# Editing an antibody Fv against an archaeal DUF2249 protein

The target was an archaeal protein containing a DUF2249 domain, and the binder was an antibody Fv.

Target sequence: MERLDVRGLPHPERPPLVMKKLQEHGELELIVEVEPKPLMAMLKEKGYVCESKFDGEKWIVRIRRA

Starting Fv: VH: QVQLQESGPGLVKPSETLSLTCTVSGGSVSNSKYGWGWIRQPPGKGLEWIGSIYAYGLTVYNPSLKSRVTISVDTSKNQFSLKMNSMTAADTAVYYCARLSAVIVNPLTDSFSYYIAYWGQGTLVTVSS VL: QSALTQPPSVSGAPGQRVAISCTGSSAYIGEDYAVHWYQQLPRTAPKLLIYGNSKRASGVPDRFSGSQSGTSASLVITGLQPEDEADYFCQSENSSTMINVFGTGTKVTVL

Predicted complex (target, then binder):
């Protein structure tokens, strides 16, 4: 699964980059500082399934086509 | 300083397609920080957002218009464009192009909001037989 | 209510304070949503006044201020000047859908 760590990237630049990676790879493991609820809601509307978990240090969001 | 200029026909016949172009100067249409939007205003009425395009071709459209709207970017000309199919008299309006900037709203929920930092001067499009 | 509602008009004498409300549902105004404000002088393009609820755009005088509480936002003009006579629009963007909406607009008249 393609992995993308966006910690430190400005928040408005994250959705376009995530969508690009999903178009290229079909699935993605996203690493972020804060659970990205707005982005996950947008992805679900676009037909993706998102699963997020906190590992004690960071949020990991696994995204795949439904 | 970025400047935006709309260009295209001022008159469109009913059922035909509107095609407008916004030329960007003083900045790059490819800059991933910004969105590029279209807004319209019927004479004497309020503002209506049509849609926006972001980096990598991400588009978002007004749900009431999305079935007939396409926004695209031409990086070689530093332009972005609006196509709107099936024009009617109700589509007569001043059309504005815009550059959108983002602000963080709530860092605890990773929420942000785009606002329109720069507007074009607007171009009147009349739909008439 | 899915739209942003503004009073159709407000008025004041020079030097007075006027306030413009922008009221919506929690889908557009709240902790995760910001309200932005635009001034439109007659026969001109709109211009940014306030973004992020309360931040003034470059060159905007201190007499313009914005605030947000609950499902309502407010633009306040103190020390009203004749050149403040214009239409004012609020705008919000749903951060989850990135769908934008403008308020119904308010005409400010300087008496």
């Amino acid at each position: 699964m393609e992995r993308l760590d966006v910690r430190g990237l400005p928040h408005p630049e994250r959705p376009p980059l995530v969508m690009k990676k999903l178009q290229e790879h079909g699935e993605l493991e996203l690493i972020v500082e804060v659970e990205p609820k707005p982005l996950m809601a947008m992805l679900k509307e676009k037909g993706y399934v998102c699963e997020s978990k906190f590992d004690g240090e960071k949020w990991i969001v696994r995204i795949r086509r439904a | 300083q970025v400047q935006l200029q709309e260009s295209g026909p001022g008159l469109v016949k009913p059922s035909e397609t509107l095609s407008l172009t916004c030329t960007v100067s003083g900045g790059s249409v490819s800059n991933s920080k910004y969105g590029w939007g279209w807004i319209r205003q019927p004479p004497g009425k309020g503002l209506e957002w049509i849609g926006s395009i972001y980096a990598y071709g991400l588009t978002v459209y007004n749900p009431s218009l999305k079935s007939r709207v396409t926004i695209s970017v031409d990086t070689s000309k530093n332009q972005f464009s609006l196509k709107m199919n099936s024009m009617t008299a109700a589509d007569t309006a001043v059309y504005y192009c815009a550059r959108l900037s983002a602000v963080i709203v709530n860092p605890l929920t990773d929420s942000f909001s785009y606002y329109i930092a720069y507007w074009g001067q607007g171009t009147l499009v009349t739909v008439s037989s | 209510q899915s739209a942003l509602t503004q009073p159709p008009s407000v008025s004041g004498a020079p030097g007075q304070r006027v306030a413009i409300s922008c009221t919506g549902s929690s889908a557009y105004i709240g902790e995760d949503y910001a309200v932005h404000w635009y001034q439109q002088l007659p026969r001109t393009a709109p211009k940014l006044l306030i973004y992020g609820n309360s931040k003034r755009a470059s060159g905007v005088p201190d007499r313009f201020s914005g605030s947000q509480s609950g499902t309502s936002a407010s633009l306040v003009i103190t020390g009203l000047q004749p050149e403040d006579e214009a239409d004012y629009f609020c705008q919000s963007e749903n951060s989850s859908t990135m769908i934008n909406v403008f308020g119904t607009g308010t005409k400010v008249t300087v008496l």

The site was a proline-rich, largely helical patch spanning target residues P10 to K20 and V34 to M42. Binder residues are marked HC (heavy chain) or LC (light chain), numbered sequentially along each chain. All structures and binding outcomes here were computed predictions, never assay measurements. Each mutant was compared with the reference, meaning the best design up to that point.

## 1. HC F112S

HC F112, in CDR-H3, lay against target H11, P12 and P15. Predicted binding after F112S was sharply reduced. No reliable pose emerged, probably because serine was too small to replace the ring's broad surface.

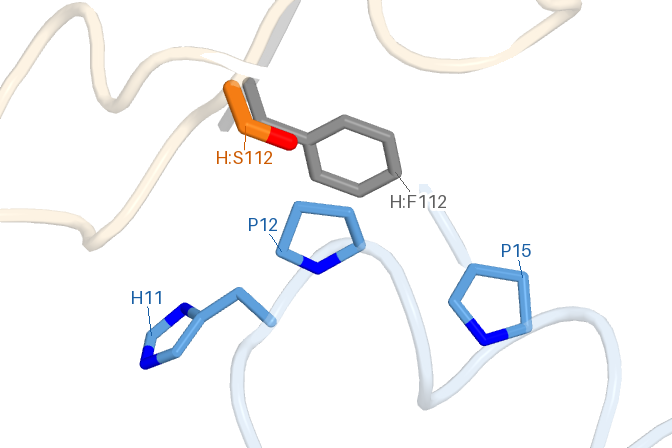
HC F112S overlaid near target H11, P12 and P15, with the old side chain gray, the new one orange and target residues blue. Only one of the repeated predictions is pictured each time, with dashes for its possible hydrogen bonds; only those that persist from model to model count as bonds in the text.

## 2. HC D110P

HC D110, also in CDR-H3, touched and hydrogen-bonded to target H11. The D110P mutant's affinity was estimated to be far below the reference's. Its placement was uncertain. Proline has no side-chain acceptor for histidine, which likely mattered, and may also have strained the loop.

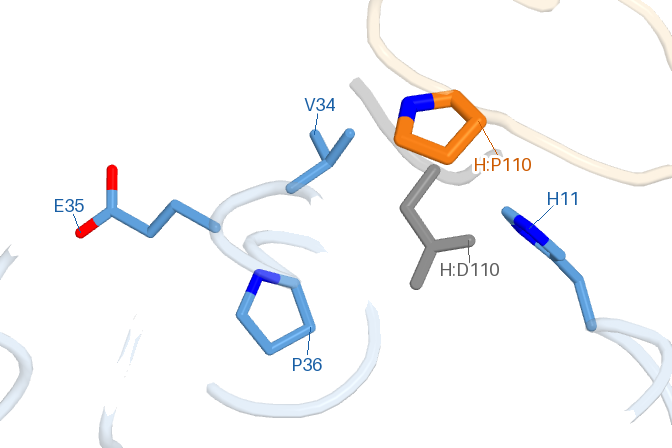
HC D110P overlaid near target H11, V34, E35 and P36.

## 3. HC S32T

HC S32, in CDR-H1, hydrogen-bonded to target E13. In the prediction, S32T looked neither better nor worse than the reference and was not kept. Threonine preserved the bond and added packing on E13, so a small hydroxyl side chain apparently sufficed.

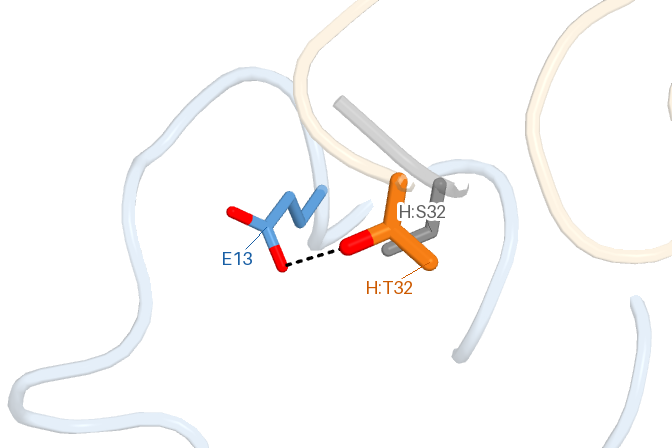
HC S32T beside target E13.

## 4. HC S32Y

This edit replaced the same serine, the partner of target E13, with tyrosine. Carrying S32Y, the binder was predicted to be badly impaired. It had no dependable pose. Tyrosine's hydroxyl sits beyond a bulky ring, probably too far out to stand in for serine's.

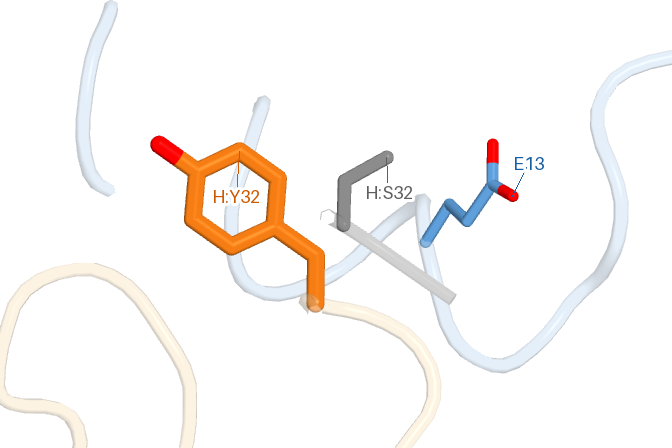
HC S32Y beside target E13.

## 5. HC D110F

Here phenylalanine replaced the aspartate bonded to target H11. Modelled binding after D110F fell steeply. The complex could not be placed with confidence, suggesting that hydrophobic bulk was no substitute for a short polar partner.

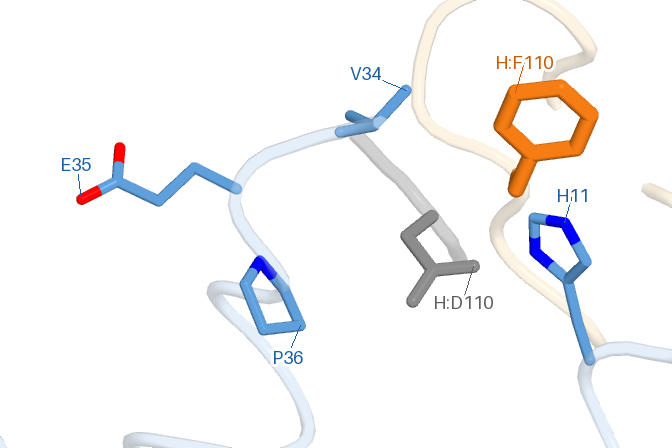
HC D110F overlaid near target H11, V34, E35 and P36.

## 6. LC M98F

LC M98, in CDR-L3, only grazed target M42. The estimated affinity of M98F was close to the reference's, so methionine stayed. The ring rested on target P15 instead, perhaps trading one modest hydrophobic contact for another.

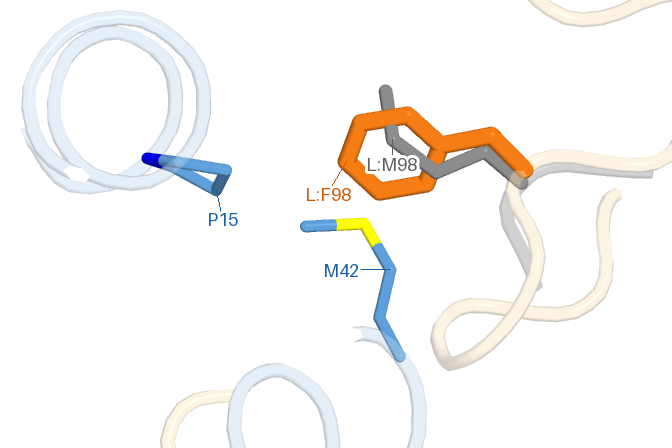
LC M98F with target P15 and M42.

## 7. LC E93S

LC E93, in CDR-L3, had no consistent contact with the target. E93S looked like a better binder in the prediction and became the reference. Serine made no steady contact either, but LC S96 gained packing on target P38, while HC F112 lost target P15. Removing the larger, charged side chain may have let the loop settle differently.

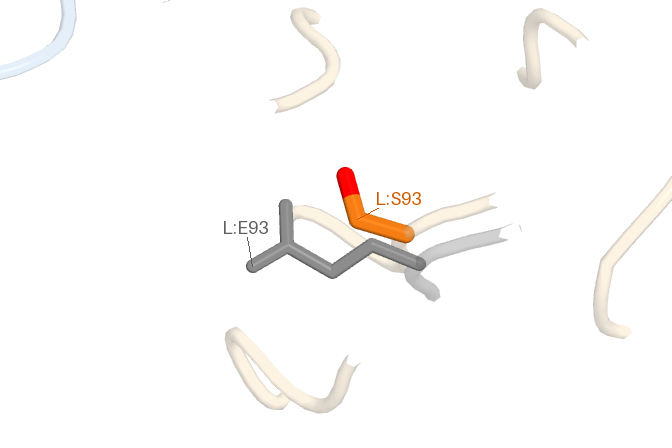
LC E93S, with no target residue near enough to draw.

## 8. HC Y56F

HC Y56, in CDR-H2, rested on target P16, L17 and K20. With Y56F, predicted binding was essentially unchanged, and tyrosine stayed. Phenylalanine kept those contacts, suggesting that the hydroxyl was dispensable. Elsewhere, HC F112 regained target P15 and LC M98 lost target M42.

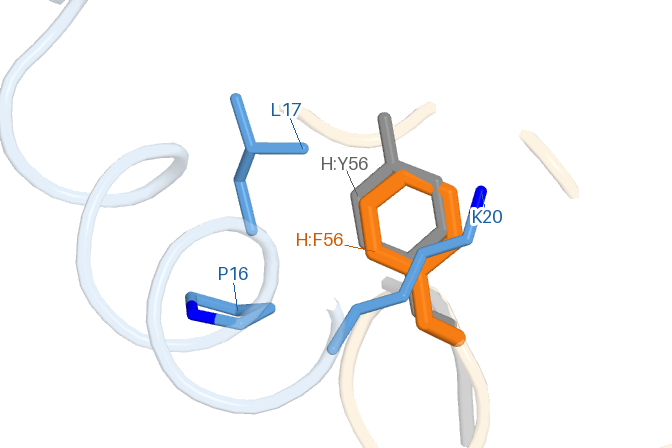
HC Y56F with target P16, L17 and K20.

## 9. HC F112Y

HC F112 now contacted target H11 and P12. Predicted binding improved after F112Y, which joined LC E93S in the reference. Tyrosine packed only on H11, so the contacts did not explain the gain. A ring with a polar tip may simply have suited the histidine's surroundings.

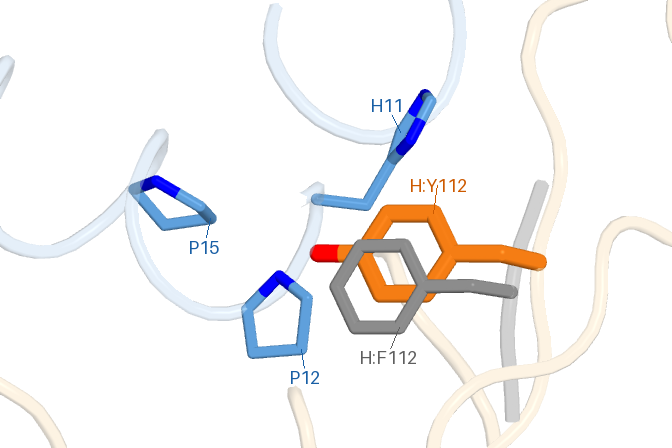
HC F112Y with target H11, P12 and P15.

## 10. HC D110K

In this reference, HC D110 hydrogen-bonded to target H11 and packed against H11, V34 and P36. The affinity of D110K was estimated to be much lower. No trustworthy pose was found. Like proline and phenylalanine, lysine cannot accept a hydrogen bond through its side chain, a plausible common cause.

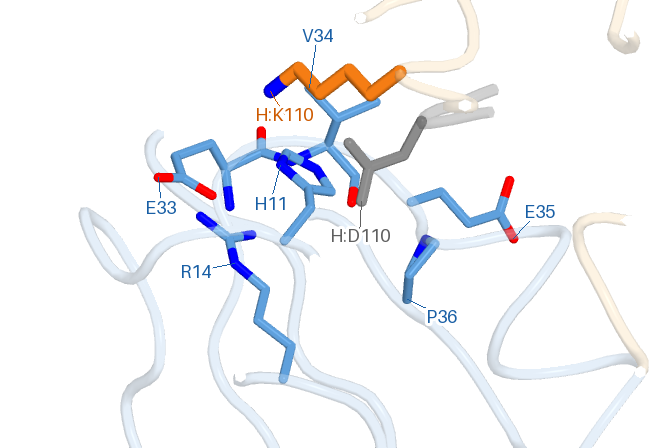
HC D110K overlaid near target H11, R14, V34 and P36.

## 11. HC A55Y

HC A55, in CDR-H2, just brushed target E13 and P16. A55Y was modelled as a far worse binder than the reference. Tyrosine packed on P16, but HC K33 lost target P10 and LC M98 lost target M42. The large ring may have nudged the partners out of register.

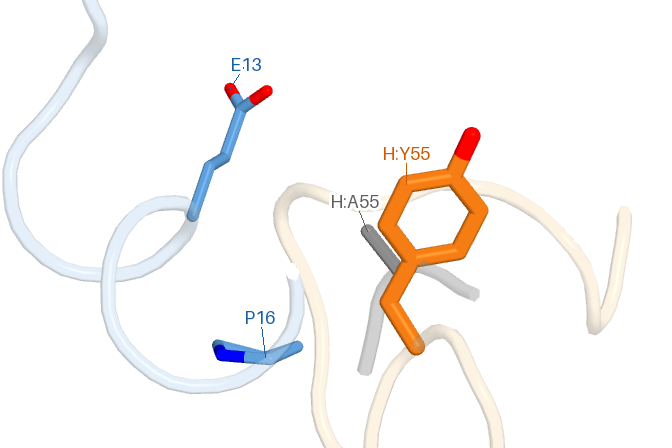
HC A55Y with target E13 and P16.

## 12. HC I104K

HC I104, in CDR-H3, leaned on target H11. Carrying I104K, the binder was predicted to be severely weakened. Its position was left unresolved. A flexible, charged chain probably made a poor replacement for the compact hydrophobic surface beside the histidine.

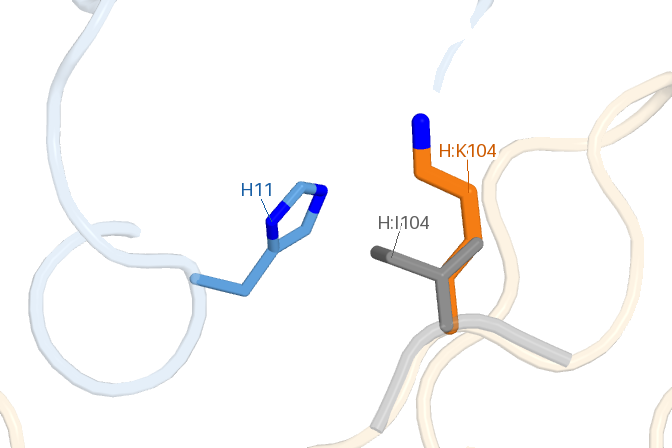
HC I104K overlaid near target H11.

## 13. HC Y112D

HC Y112 lay against target H11. Computed binding after Y112D dropped heavily. Aspartate touched H11 and hydrogen-bonded to its backbone, but the binder adopted a different pose. The new bond apparently could not make up for losing the ring.

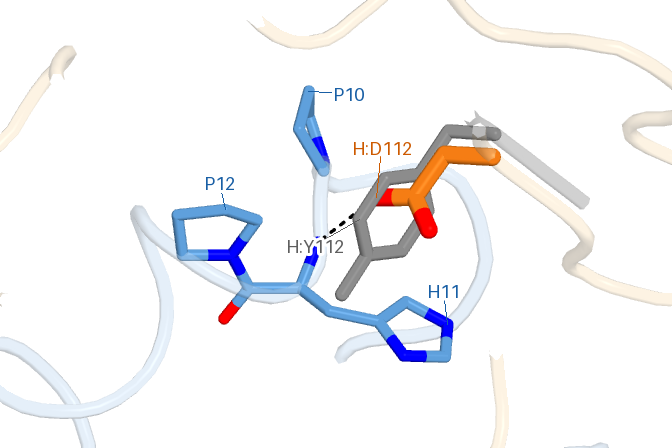
HC Y112D overlaid near target P10, H11 and P12.

## 14. HC T109K

HC T109, in CDR-H3, packed on target K37 and shared a backbone-to-backbone hydrogen bond with it. The estimated affinity of T109K was far below the reference's. Lysine lost both interactions and only skimmed target V34 and P38. HC I104 and Y112 gained target P12, but HC S32, K33 and I104 lost packing on target E13, P10 and H11, respectively. Repulsion from K37, or loss of threonine's branched shape, may have displaced the loop.

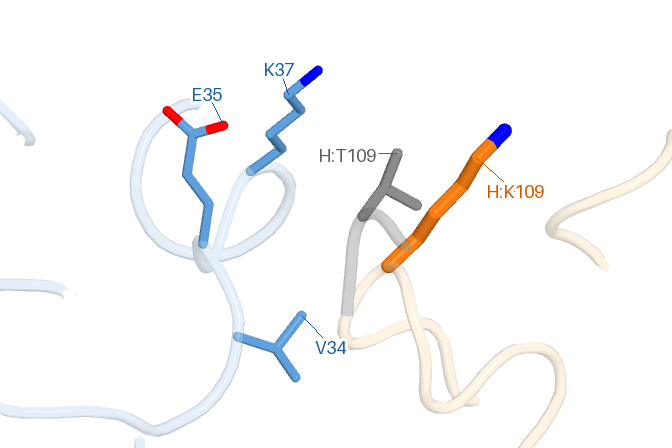
HC T109K with target V34, E35 and K37.

## 15. HC Y114F

HC Y114, in CDR-H3, rested on target P12, though its original hydrogen bond to that residue's backbone was no longer present. Y114F was predicted to be a better binder and was carried forward. Phenylalanine kept the P12 contact, and LC S95 gained target P38. Shedding a hydroxyl that no longer bonded to the target may have made burial against proline easier.

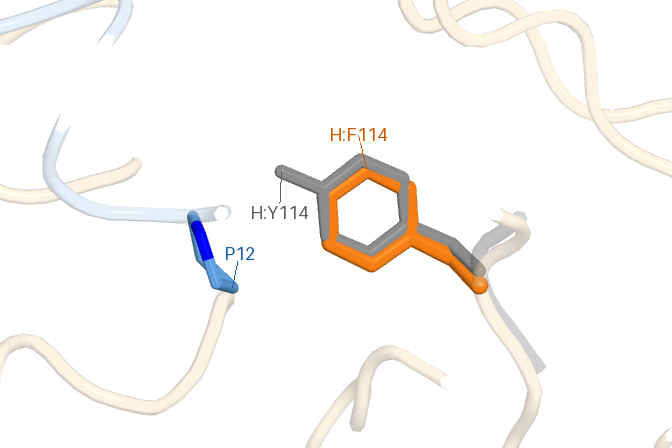
HC Y114F beside target P12.

## 16. HC Y112L

Leucine replaced the tyrosine packed on target H11. With Y112L, the binder was predicted to be impaired relative to the reference. Leucine still touched H11, and HC A55 gained target P16, but HC D110 lost packing on H11 and LC M98 lost target P15. Hydrophobic bulk seemed to replace a flat ring only in part.

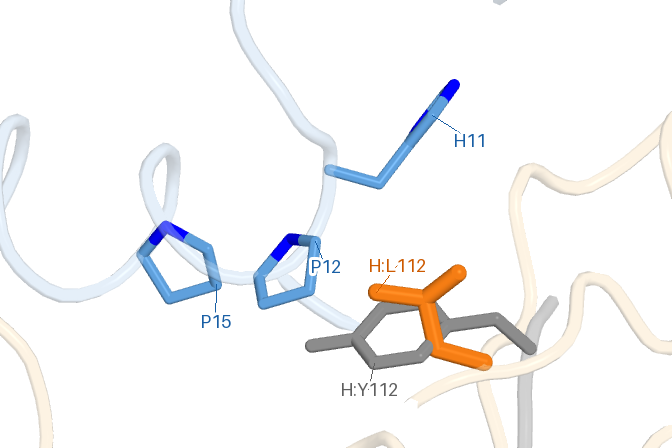
HC Y112L with target H11, P12 and P15.

## The best design and what this target wants

The best design combined LC E93S, HC F112Y and HC Y114F. It had a confidently modelled interface and was predicted to bind far better than the starting Fv.

Final Fv: VH: QVQLQESGPGLVKPSETLSLTCTVSGGSVSNSKYGWGWIRQPPGKGLEWIGSIYAYGLTVYNPSLKSRVTISVDTSKNQFSLKMNSMTAADTAVYYCARLSAVIVNPLTDSYSFYIAYWGQGTLVTVSS VL: QSALTQPPSVSGAPGQRVAISCTGSSAYIGEDYAVHWYQQLPRTAPKLLIYGNSKRASGVPDRFSGSQSGTSASLVITGLQPEDEADYFCQSSNSSTMINVFGTGTKVTVL

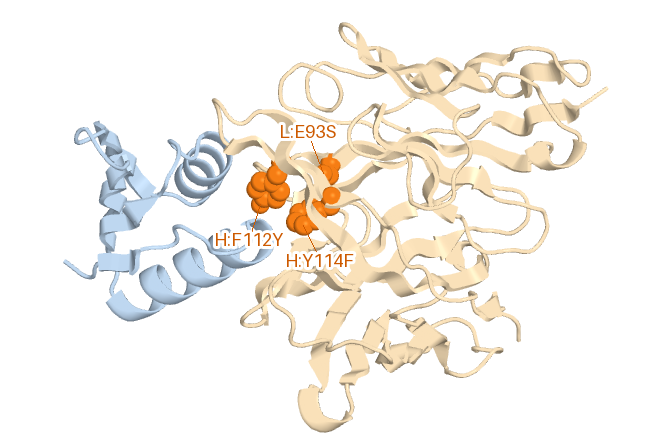
The final complex, with the target pale blue, the binder pale orange and side chains differing from the start shown as orange spheres.

The predictions favored a CDR-H3 fitted around target H11, with aspartate at HC 110 for the hydrogen bond, hydrophobic isoleucine at HC 104 and an aromatic ring, preferably tyrosine, at HC 112. They also favored phenylalanine at HC 114 against target P12 and threonine at HC 109 alongside target K37.

Around that core, target E13 suited a small hydroxyl side chain at HC 32, and target P16, L17 and K20 accepted either tyrosine or phenylalanine at HC 56. Serine was preferred to glutamate at LC 93, seemingly by helping CDR-L3 reach target P38, while LC 98 tolerated methionine or phenylalanine.

The predictions argued against tyrosine at HC 32 or 55, lysine at HC 104 or 109, every tested replacement of HC D110, and non-aromatic residues at HC 112, especially small polar ones.